Client: The target is a PIN domain-containing protein from Bacillota.

Target sequence: MAAMRPFSSKTPYVFDNDCLASFLWVQRIDILKSLFGENILIPSVVKDEFKKLKRTRYGWVYQLLETEISNGIFQQCHLPAVGEIAEEFKRLINGTYGKIMGKGEAAVMAWVRYNGGTVASNNLSDVAMYCRKYSLDLISTDDILCKACHEGIISQNEGECIWAEMKRKRRVLPDYSFSEALHRFLTNAPK

Starting binder: SSRAFREAEREMRRILAEAARDAERRARAGERGDEAAMDRIDDSFDRRYLRPYRRFLRAAGRSSGRDERRFYRDLADELINLLMLGPRLFRPD

This is the structural model for those sequences.
């Protein structure tokens, strides 16, 4: 009998733009609070990416993020200007590892590498490769939804609805259904 | 009208093609360590998409039919996705 897919317990959980956006856009940050409590960390460069939305009809997404930071549900961090984390951030955004990382992804990876915790990202190519190289724990939006379902935070039907809504909102998820994602999670099958 | 829809689709396809080229230019600039070029590409990205976003949103507001409004809103939403993903994560759909 295969064991369930491992789900990292290393705090904090440090979110890049796209993984965080998945839950903001469908207004289900309650799932993140239920799973992670106050151990959710948002680098300032990630928050700054959401400022782009202020002049669009999605300004409410940025307001929601600001509110949760103000309420202490999301914790904020800043990369140091000098030192190992700063140099690693520069290497990541300059393509030293072969492909250019976004500032949010780079901040999350550099922070976790030198401070510990878990990377939360949907980039299952470049971020996953980096995490494997440096033995960093990685979770994605589909992992979070499957874990929430396993823990009884959401039902399977609720998970299917959230999955469909995220796809409609152009969020990054595997091409298969939530039911298939849950099956793969519960049997530790490859993504 | 079907002419107006085809023109809007052509514009969107041109914008997506430009976004893909921006992503490629950014990748090449990064490979050579040209941080200034990367910053210029990133800075111009937002400006490139907000103007057509507003145009499509206004077209949706002027539309009298549900299908026409949805068409323009879907185009505007695609541009919002480009704003959030930037050139490094561009996914055309």
């Amino acid at each position: 009998m295969a064991a369930m897919r491992p789900f990292s317990s290393k705090t904090p959980y440090v979110f890049d733009n796209d993984c965080l956006a998945s839950f903001l856009w469908v207004q289900r940050i309650d799932i993140l609070k239920s799973l992670f409590g106050e151990n959710i960390l948002i680098p300032s460069v990630v928050k700054d990416e959401f400022k782009k939305l202020k002049r669009t009809r999605y300004g409410w997404v940025y307001q929601l993020l600001e509110t949760e930071i103000s309420n202490g549900i999301f914790q904020q961090c800043h990369l140091p200007a000098v030192g190992e984390i700063a140099e690693e951030f520069k290497r990541l955004i300059n393509g030293t590892y072969g492909k250019i990382m976004g500032k949010g992804e780079a901040a999350v990876m550099a922070w976790v590498r030198y401070n510990g915790g878990t990377v939360a990202s949907n980039n299952l190519s470049d971020v996953a490769m980096y995490c494997r190289k440096y033995s960093l724990d990685l979770i994605s939006t589909d992992d979070i939804l499957c874990k929430a379902c396993h823990e009884g935070i959401i039902s399977q039907n609720e998970g299917e609805c959230i999955w469909a809504e995220m796809k409609r909102k152009r969020r990054v998820l595997p091409d298969y259904s939530f039911s298939e994602a849950l099956h793969r999670f519960l049997t530790n099958a490859p993504k | 009208s079907s002419r107006a829809f085809r023109e809007a689709e052509r514009e969107m396809r041109r914008i997506l093609a430009e976004a893909a080229r921006d992503a490629e230019r950014r990748a090449r600039a990064g490979e050579r360590g040209d941080e200034a070029a990367m910053d210029r590409i990133d800075d111009s990205f937002d400006r490139r998409y907000l103007r057509p976003y507003r145009r499509f949103l206004r077209a949706a507001g002027r539309s009298s039919g549900r299908d026409e409004r949805r068409f323009y809103r879907d185009l505007a939403d695609e541009l919002i996705n480009l704003l959030m993903l930037g050139p490094r994560l561009f996914r055309p759909d």

Consultant: The structures and binding outcomes here are all computed predictions, not measurements.

Client: What happens with leucine in place of binder Phe45, a helix 2 residue with no lasting target contact?

Consultant: It is expected to enhance affinity, and this variant becomes the parent sequence. Leu45 makes no lasting contact either. Binder Arg88 now rests against target Glu105, but the contacts don't explain why.

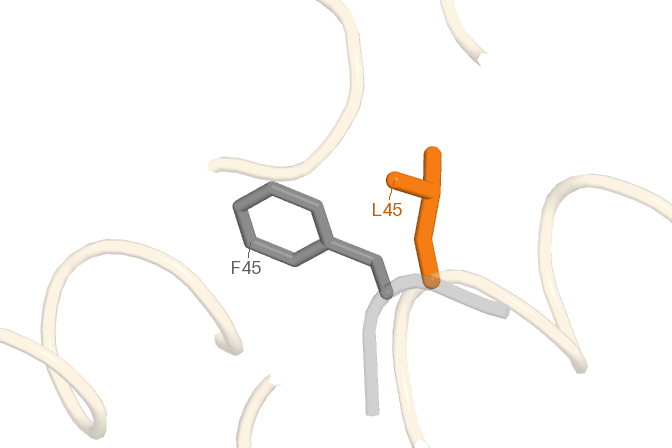
Leucine (orange) in place of binder Phe45 (gray), with no target residue (blue in other close-ups) near enough to show. Throughout, dashed lines are the polar contacts of just the one model drawn; a bond that most other predictions lack is treated as absent in the text.

Client: And tyrosine in place of Glu31, on helix 1, which grazes target Asn94?

Consultant: The modelled interaction gets stronger, so Tyr31 is kept. It lies against target Asn94 and Gly95, where a broad ring probably covers more surface than glutamate can.

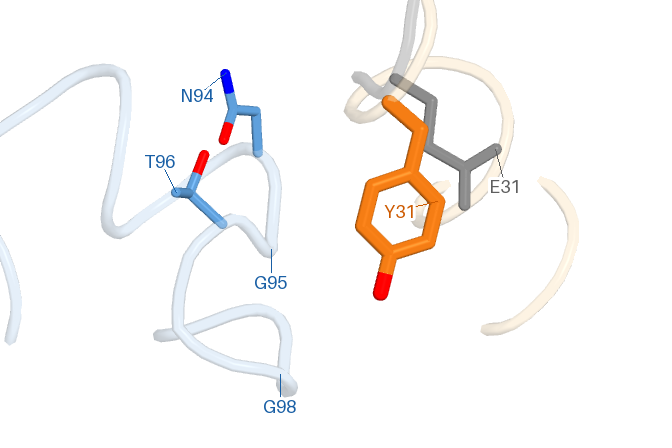
Tyrosine in place of Glu31, with target Asn94, Gly95 and Gly98.

Client: Suppose histidine replaces Tyr31 while, on helix 3, asparagine replaces Asp77, valine Ile80 and phenylalanine Leu83?

Consultant: Asp77 forms a salt bridge with target Arg57 and a hydrogen bond with target Tyr58. Ile80 nestles against target Trp25, Thr56 and Tyr58, and Leu83 meets target Lys52. The variant is far inferior by the score and has no reliable placement. No single replacement can be blamed.

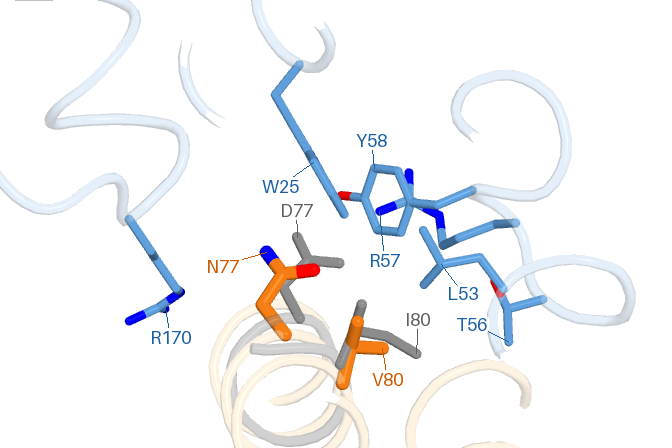
Valine in place of Ile80 and asparagine in place of Asp77, overlaid on the earlier pose near target Trp25, Arg57 and Tyr58.

Client: What about serine alone in place of Ile80, against that same patch?

Consultant: It is predicted to bind much more weakly, with no dependable pose. A small polar side chain probably cannot replace isoleucine's hydrophobic packing against the target's aromatic rings.

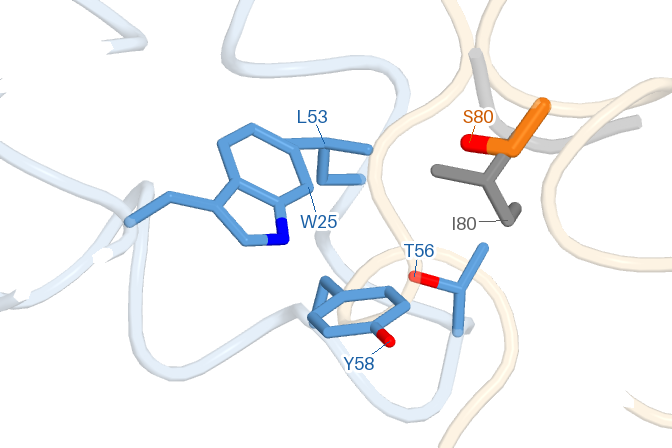
Serine in place of Ile80, overlaid on the earlier pose near target Trp25, Leu53, Thr56 and Tyr58.

Client: Glu78, on helix 3, pairs with target Arg170. What does arginine in its place do?

Consultant: That is expected to reduce affinity sharply, and the binder's position becomes uncertain. Reversing the charge likely turns attraction to target Arg170 into repulsion.

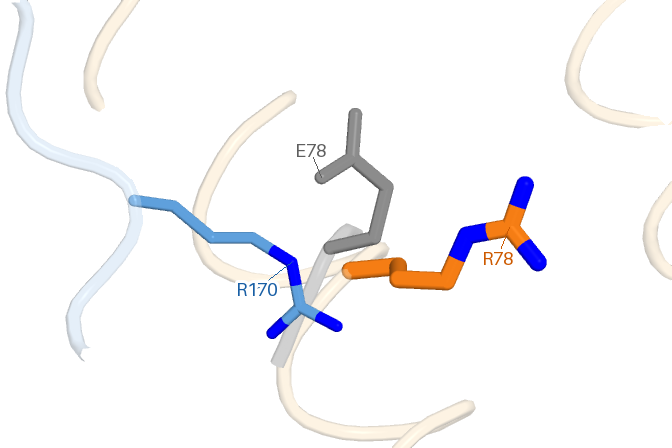
Arginine in place of Glu78, with target Arg170.

Client: How about asparagine in place of Asp46, phenylalanine for Tyr53, lysine for Pro92 and arginine for Asp93?

Consultant: On helix 2, Asp46 forms a salt bridge with target Lys52, while Tyr53 touches target Thr56 and Arg57, hydrogen bonding to the latter's backbone. In the tail, Pro92 brushes target Lys99 and Asp93 has no regular partner. The modelled interaction gets much weaker. The binder sits differently, and none of the new residues holds a contact. Losing the salt bridge may contribute, but that isn't isolated.

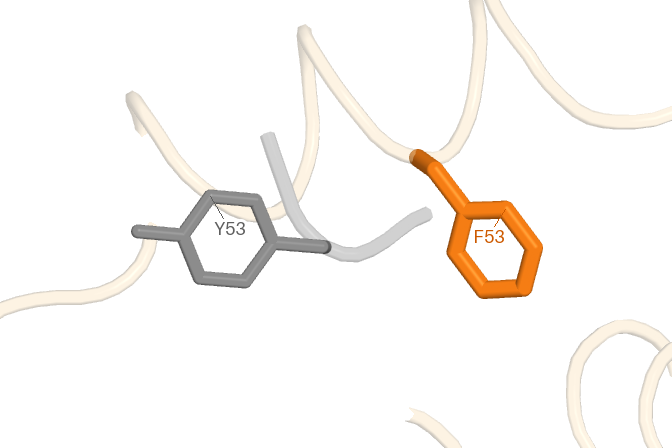
Phenylalanine in place of Tyr53, with the old binder overlaid on the new pose and no target residue in range.

Client: Consider arginine in place of Tyr31, tyrosine for Asp77, lysine for Met84 and isoleucine for Leu85.

Consultant: Tyr31 and Asp77 have the partners already described. On helix 3, Met84 lies against target Glu49, Phe50 and Leu53, while Leu85 has no stable contact. By the score this is greatly inferior, and no convincing pose emerges. Lysine's charge may suit methionine's largely hydrophobic site poorly, though the other replacements could matter too.

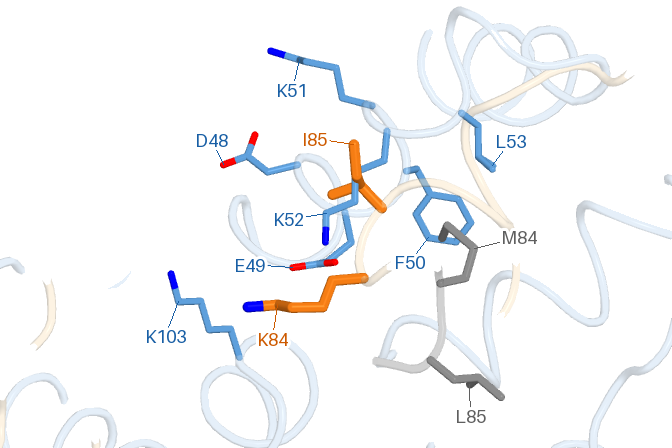
Lysine in place of Met84 and isoleucine in place of Leu85, overlaid on the earlier pose near target Glu49, Phe50 and Leu53.

Client: And just lysine in place of Tyr31, beside target Asn94 and Gly95?

Consultant: The variant is predicted to bind more weakly. Lys31 only skims target Asn94, suggesting that a flexible chain covers this surface less well than a ring.

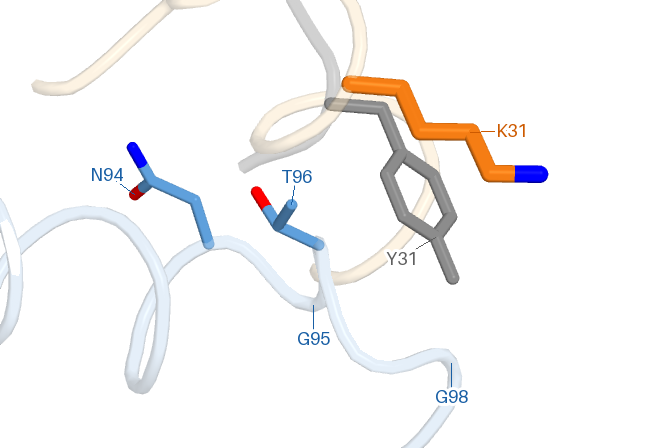
Lysine in place of Tyr31, with target Asn94, Gly95 and Gly98.

Client: What of alanine in place of Pro52, which has no persistent target contact from helix 2?

Consultant: It is superior by the score and joins the parent sequence. Ala52 has no such contact either, but binder Tyr31 gains packing against target Ile100 and a hydrogen bond to the backbone of target Gly98, while binder Met38 leaves target Ile93. Removing proline may regularize the helix and shift how the binder sits.

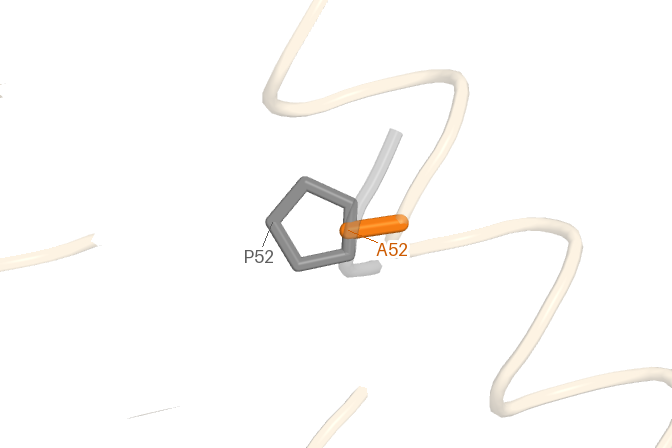
Alanine in place of Pro52, with no target residue near enough to show.

Client: Take glutamate in place of Tyr31, tyrosine for Asp74, glutamate for Asp77 and alanine for Met84.

Consultant: Asp74, on helix 3, lightly touches target Arg170, and the others hold the target patches around Gly95, Arg57 and Phe50. A large drop in affinity is predicted, with no trustworthy placement. Disturbing three patches together is a plausible cause, but their shares can't be separated.

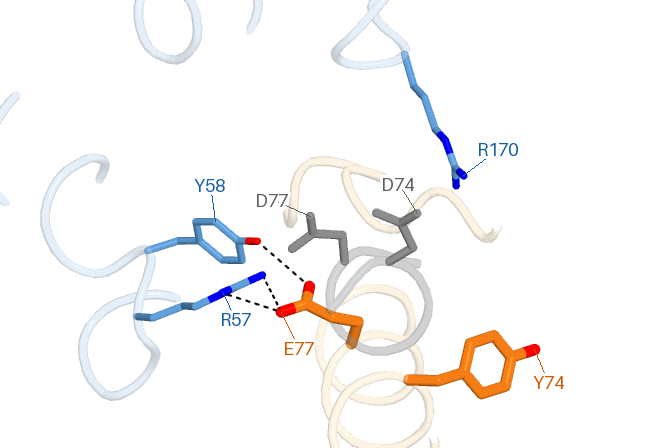
Glutamate in place of Asp77 and tyrosine in place of Asp74, with target Arg57, Tyr58 and Arg170.

Client: Leu83 leans on target Lys52. How does valine fare in its place?

Consultant: The modelled interaction gets weaker. Val83 still meets that lysine, so the contacts don't explain it. Valine's shorter reach or lower helix preference might.

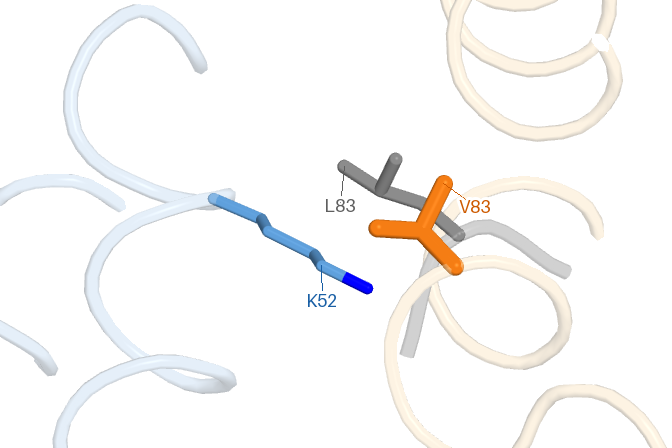
Valine in place of Leu83, with target Lys52.

Client: And histidine in place of Asp77, the partner of target Arg57 and Tyr58?

Consultant: Much weaker binding is predicted, and the pose is unresolved. Histidine is bulkier and mostly neutral, so it probably forfeits the salt bridge and disturbs the hydrogen bond.

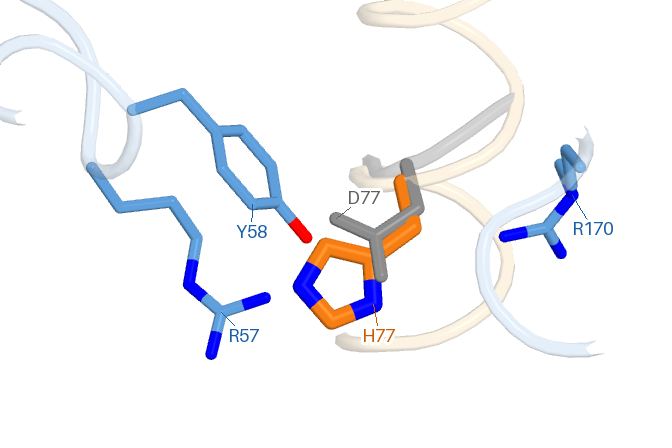
Histidine in place of Asp77, overlaid on the earlier pose near target Arg57, Tyr58 and Arg170.

Client: Gly30, on helix 1, just reaches target Asn94 and Ile100. What about glutamate in its place?

Consultant: It is expected to reduce affinity greatly. Glu30 only grazes target Ile93, Asn94 and Ile100, and binder Tyr31 loses target Gly95, Gly98 and Ile100, although the backbone of binder Met84 gains a hydrogen bond to target Asn17. The long, charged side chain seems to dislodge its neighbor.

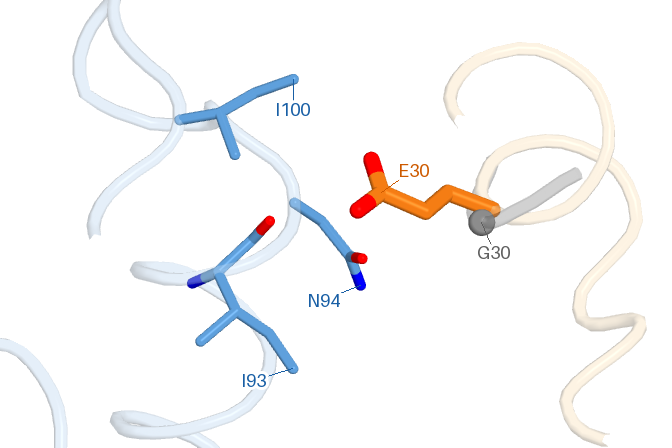
Glutamate in place of Gly30, with the old binder overlaid on the new pose near target Ile93, Asn94 and Ile100.

Client: What about arginine alone in place of Tyr31, which holds target Gly95, Gly98 and Ile100?

Consultant: That is inferior by the score. Arg31 merely brushes target Asn94. Like lysine, it apparently cannot reproduce tyrosine's fit against this loop.

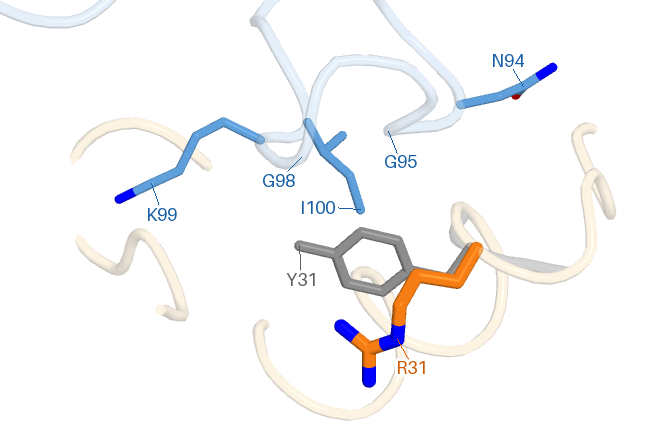
Arginine in place of Tyr31, with target Asn94, Gly95, Gly98 and Ile100.

Client: Suppose alanine goes in place of Gly30, with glutamate for Leu57, histidine for Arg73 and aspartate for Glu78?

Consultant: Gly30 skims target Asn94 and Ile100. Binder Leu57, on helix 2, grazes target Arg57, and Arg73, on helix 3, puts a like charge near that arginine. Glu78 by now hardly reaches target Arg170. The variant is predicted to bind more tightly and becomes the parent sequence.

Ala30 fits against target Asn94 and Ile100. Binder Glu57 forms a salt bridge with target Arg57, which His73 also rests against. Asp78 pairs with target Arg170, and Ile80 gains target Leu53. Better charge matching and snugger packing are likely reasons, though no one replacement can take the credit.

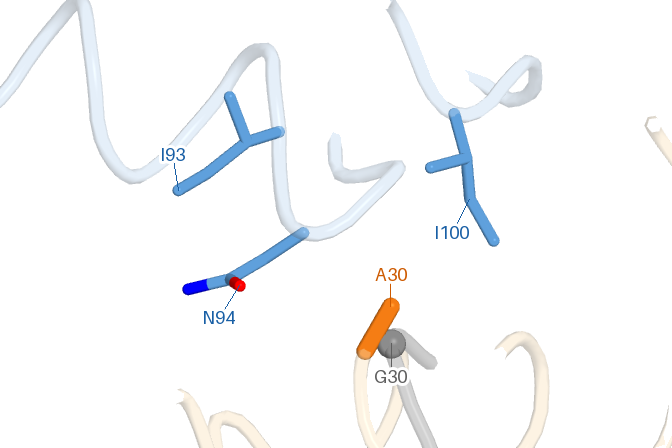
Alanine in place of Gly30, with target Ile93, Asn94 and Ile100.

Client: And aspartate in place of Tyr53, which touches target Thr56 and bonds to the backbone of target Arg57?

Consultant: Predicted affinity is about unchanged, and the parent sequence keeps tyrosine. Asp53 only brushes target Thr56, and binder Ala30 loses target Asn94. Either those contacts add little, or a negative charge near target Arg57 compensates.

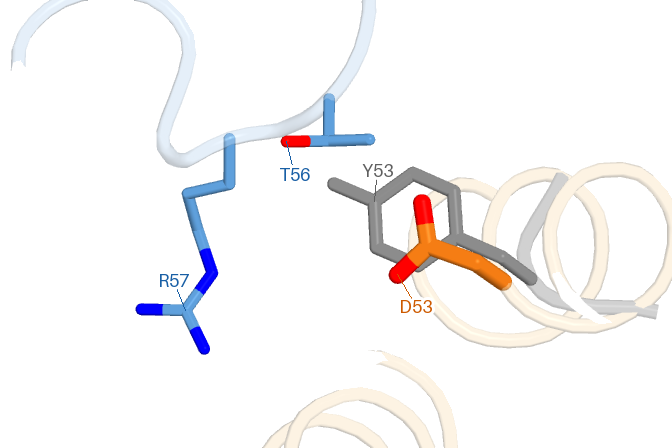
Aspartate in place of Tyr53, with target Thr56 and Arg57.

Client: What about glutamate in place of both Asp46 and His73, and serine in place of both Tyr53 and Met84? The originals touch target Lys52, Arg57, Thr56 and the Phe50 patch, respectively.

Consultant: The modelled interaction gets far weaker. Glu46 touches target Lys52 without a salt bridge, Ser53 holds nothing, and Glu73 and Ser84 only graze target Arg57 and Arg171, respectively. Binder Ala30, Ile80 and Leu83 also lose packing. Losing methionine's bulk and the salt bridge may both matter, but neither is isolated.

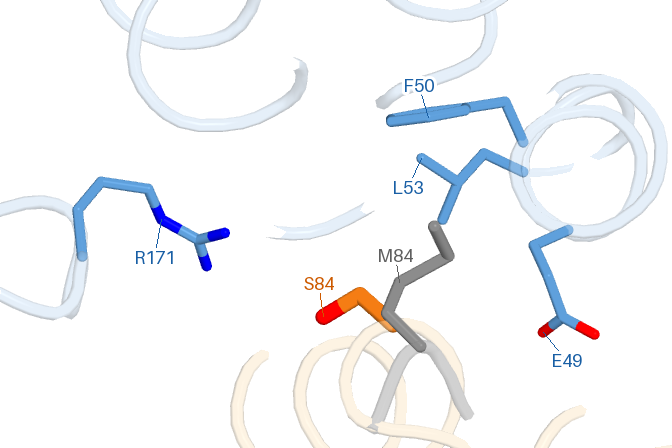
Serine in place of Met84, with target Glu49, Phe50, Leu53 and Arg171.

Client: Which design comes out best overall?

Consultant: The one carrying Ala30, Tyr31, Leu45, Ala52, Glu57, His73 and Asp78. It is predicted to bind far more tightly than the starting binder, with a confidently modelled interface.

Final binder: SSRAFREAEREMRRILAEAARDAERRARAAYRGDEAAMDRIDDSLDRRYLRAYRRFERAAGRSSGRDERRFYHDLADDLINLLMLGPRLFRPD

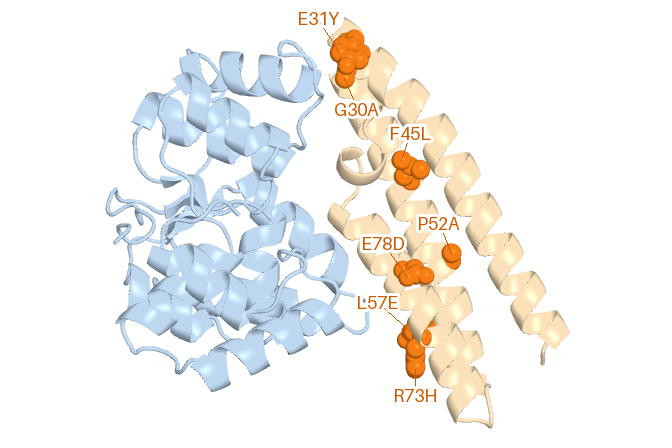
The final complex, with the target pale blue, the binder pale orange and side chains changed from the start as orange spheres.

Client: So what does this target want from a binder?

Consultant: The predictions favor a hydrophobic center on helix 3: Ile80 against target Leu53, Thr56 and Tyr58, leucine rather than valine at 83, and Met84 by target Phe50, though Met84 is only replaced in combinations. Around it they favor acidic residues facing the target's positive charges: Asp77 and Glu57 at target Arg57, Asp78 at target Arg170, and Asp46 at target Lys52.

On helix 1 they favor a small residue at 30 and tyrosine at 31, against the target loop from Gly95 to Ile100. Away from direct contact, they prefer Leu45 and Ala52, while binder position 53 tolerates aspartate. They argue against serine at 80, histidine at 77, arginine at 78, glutamate at 30 and flexible charged side chains at 31.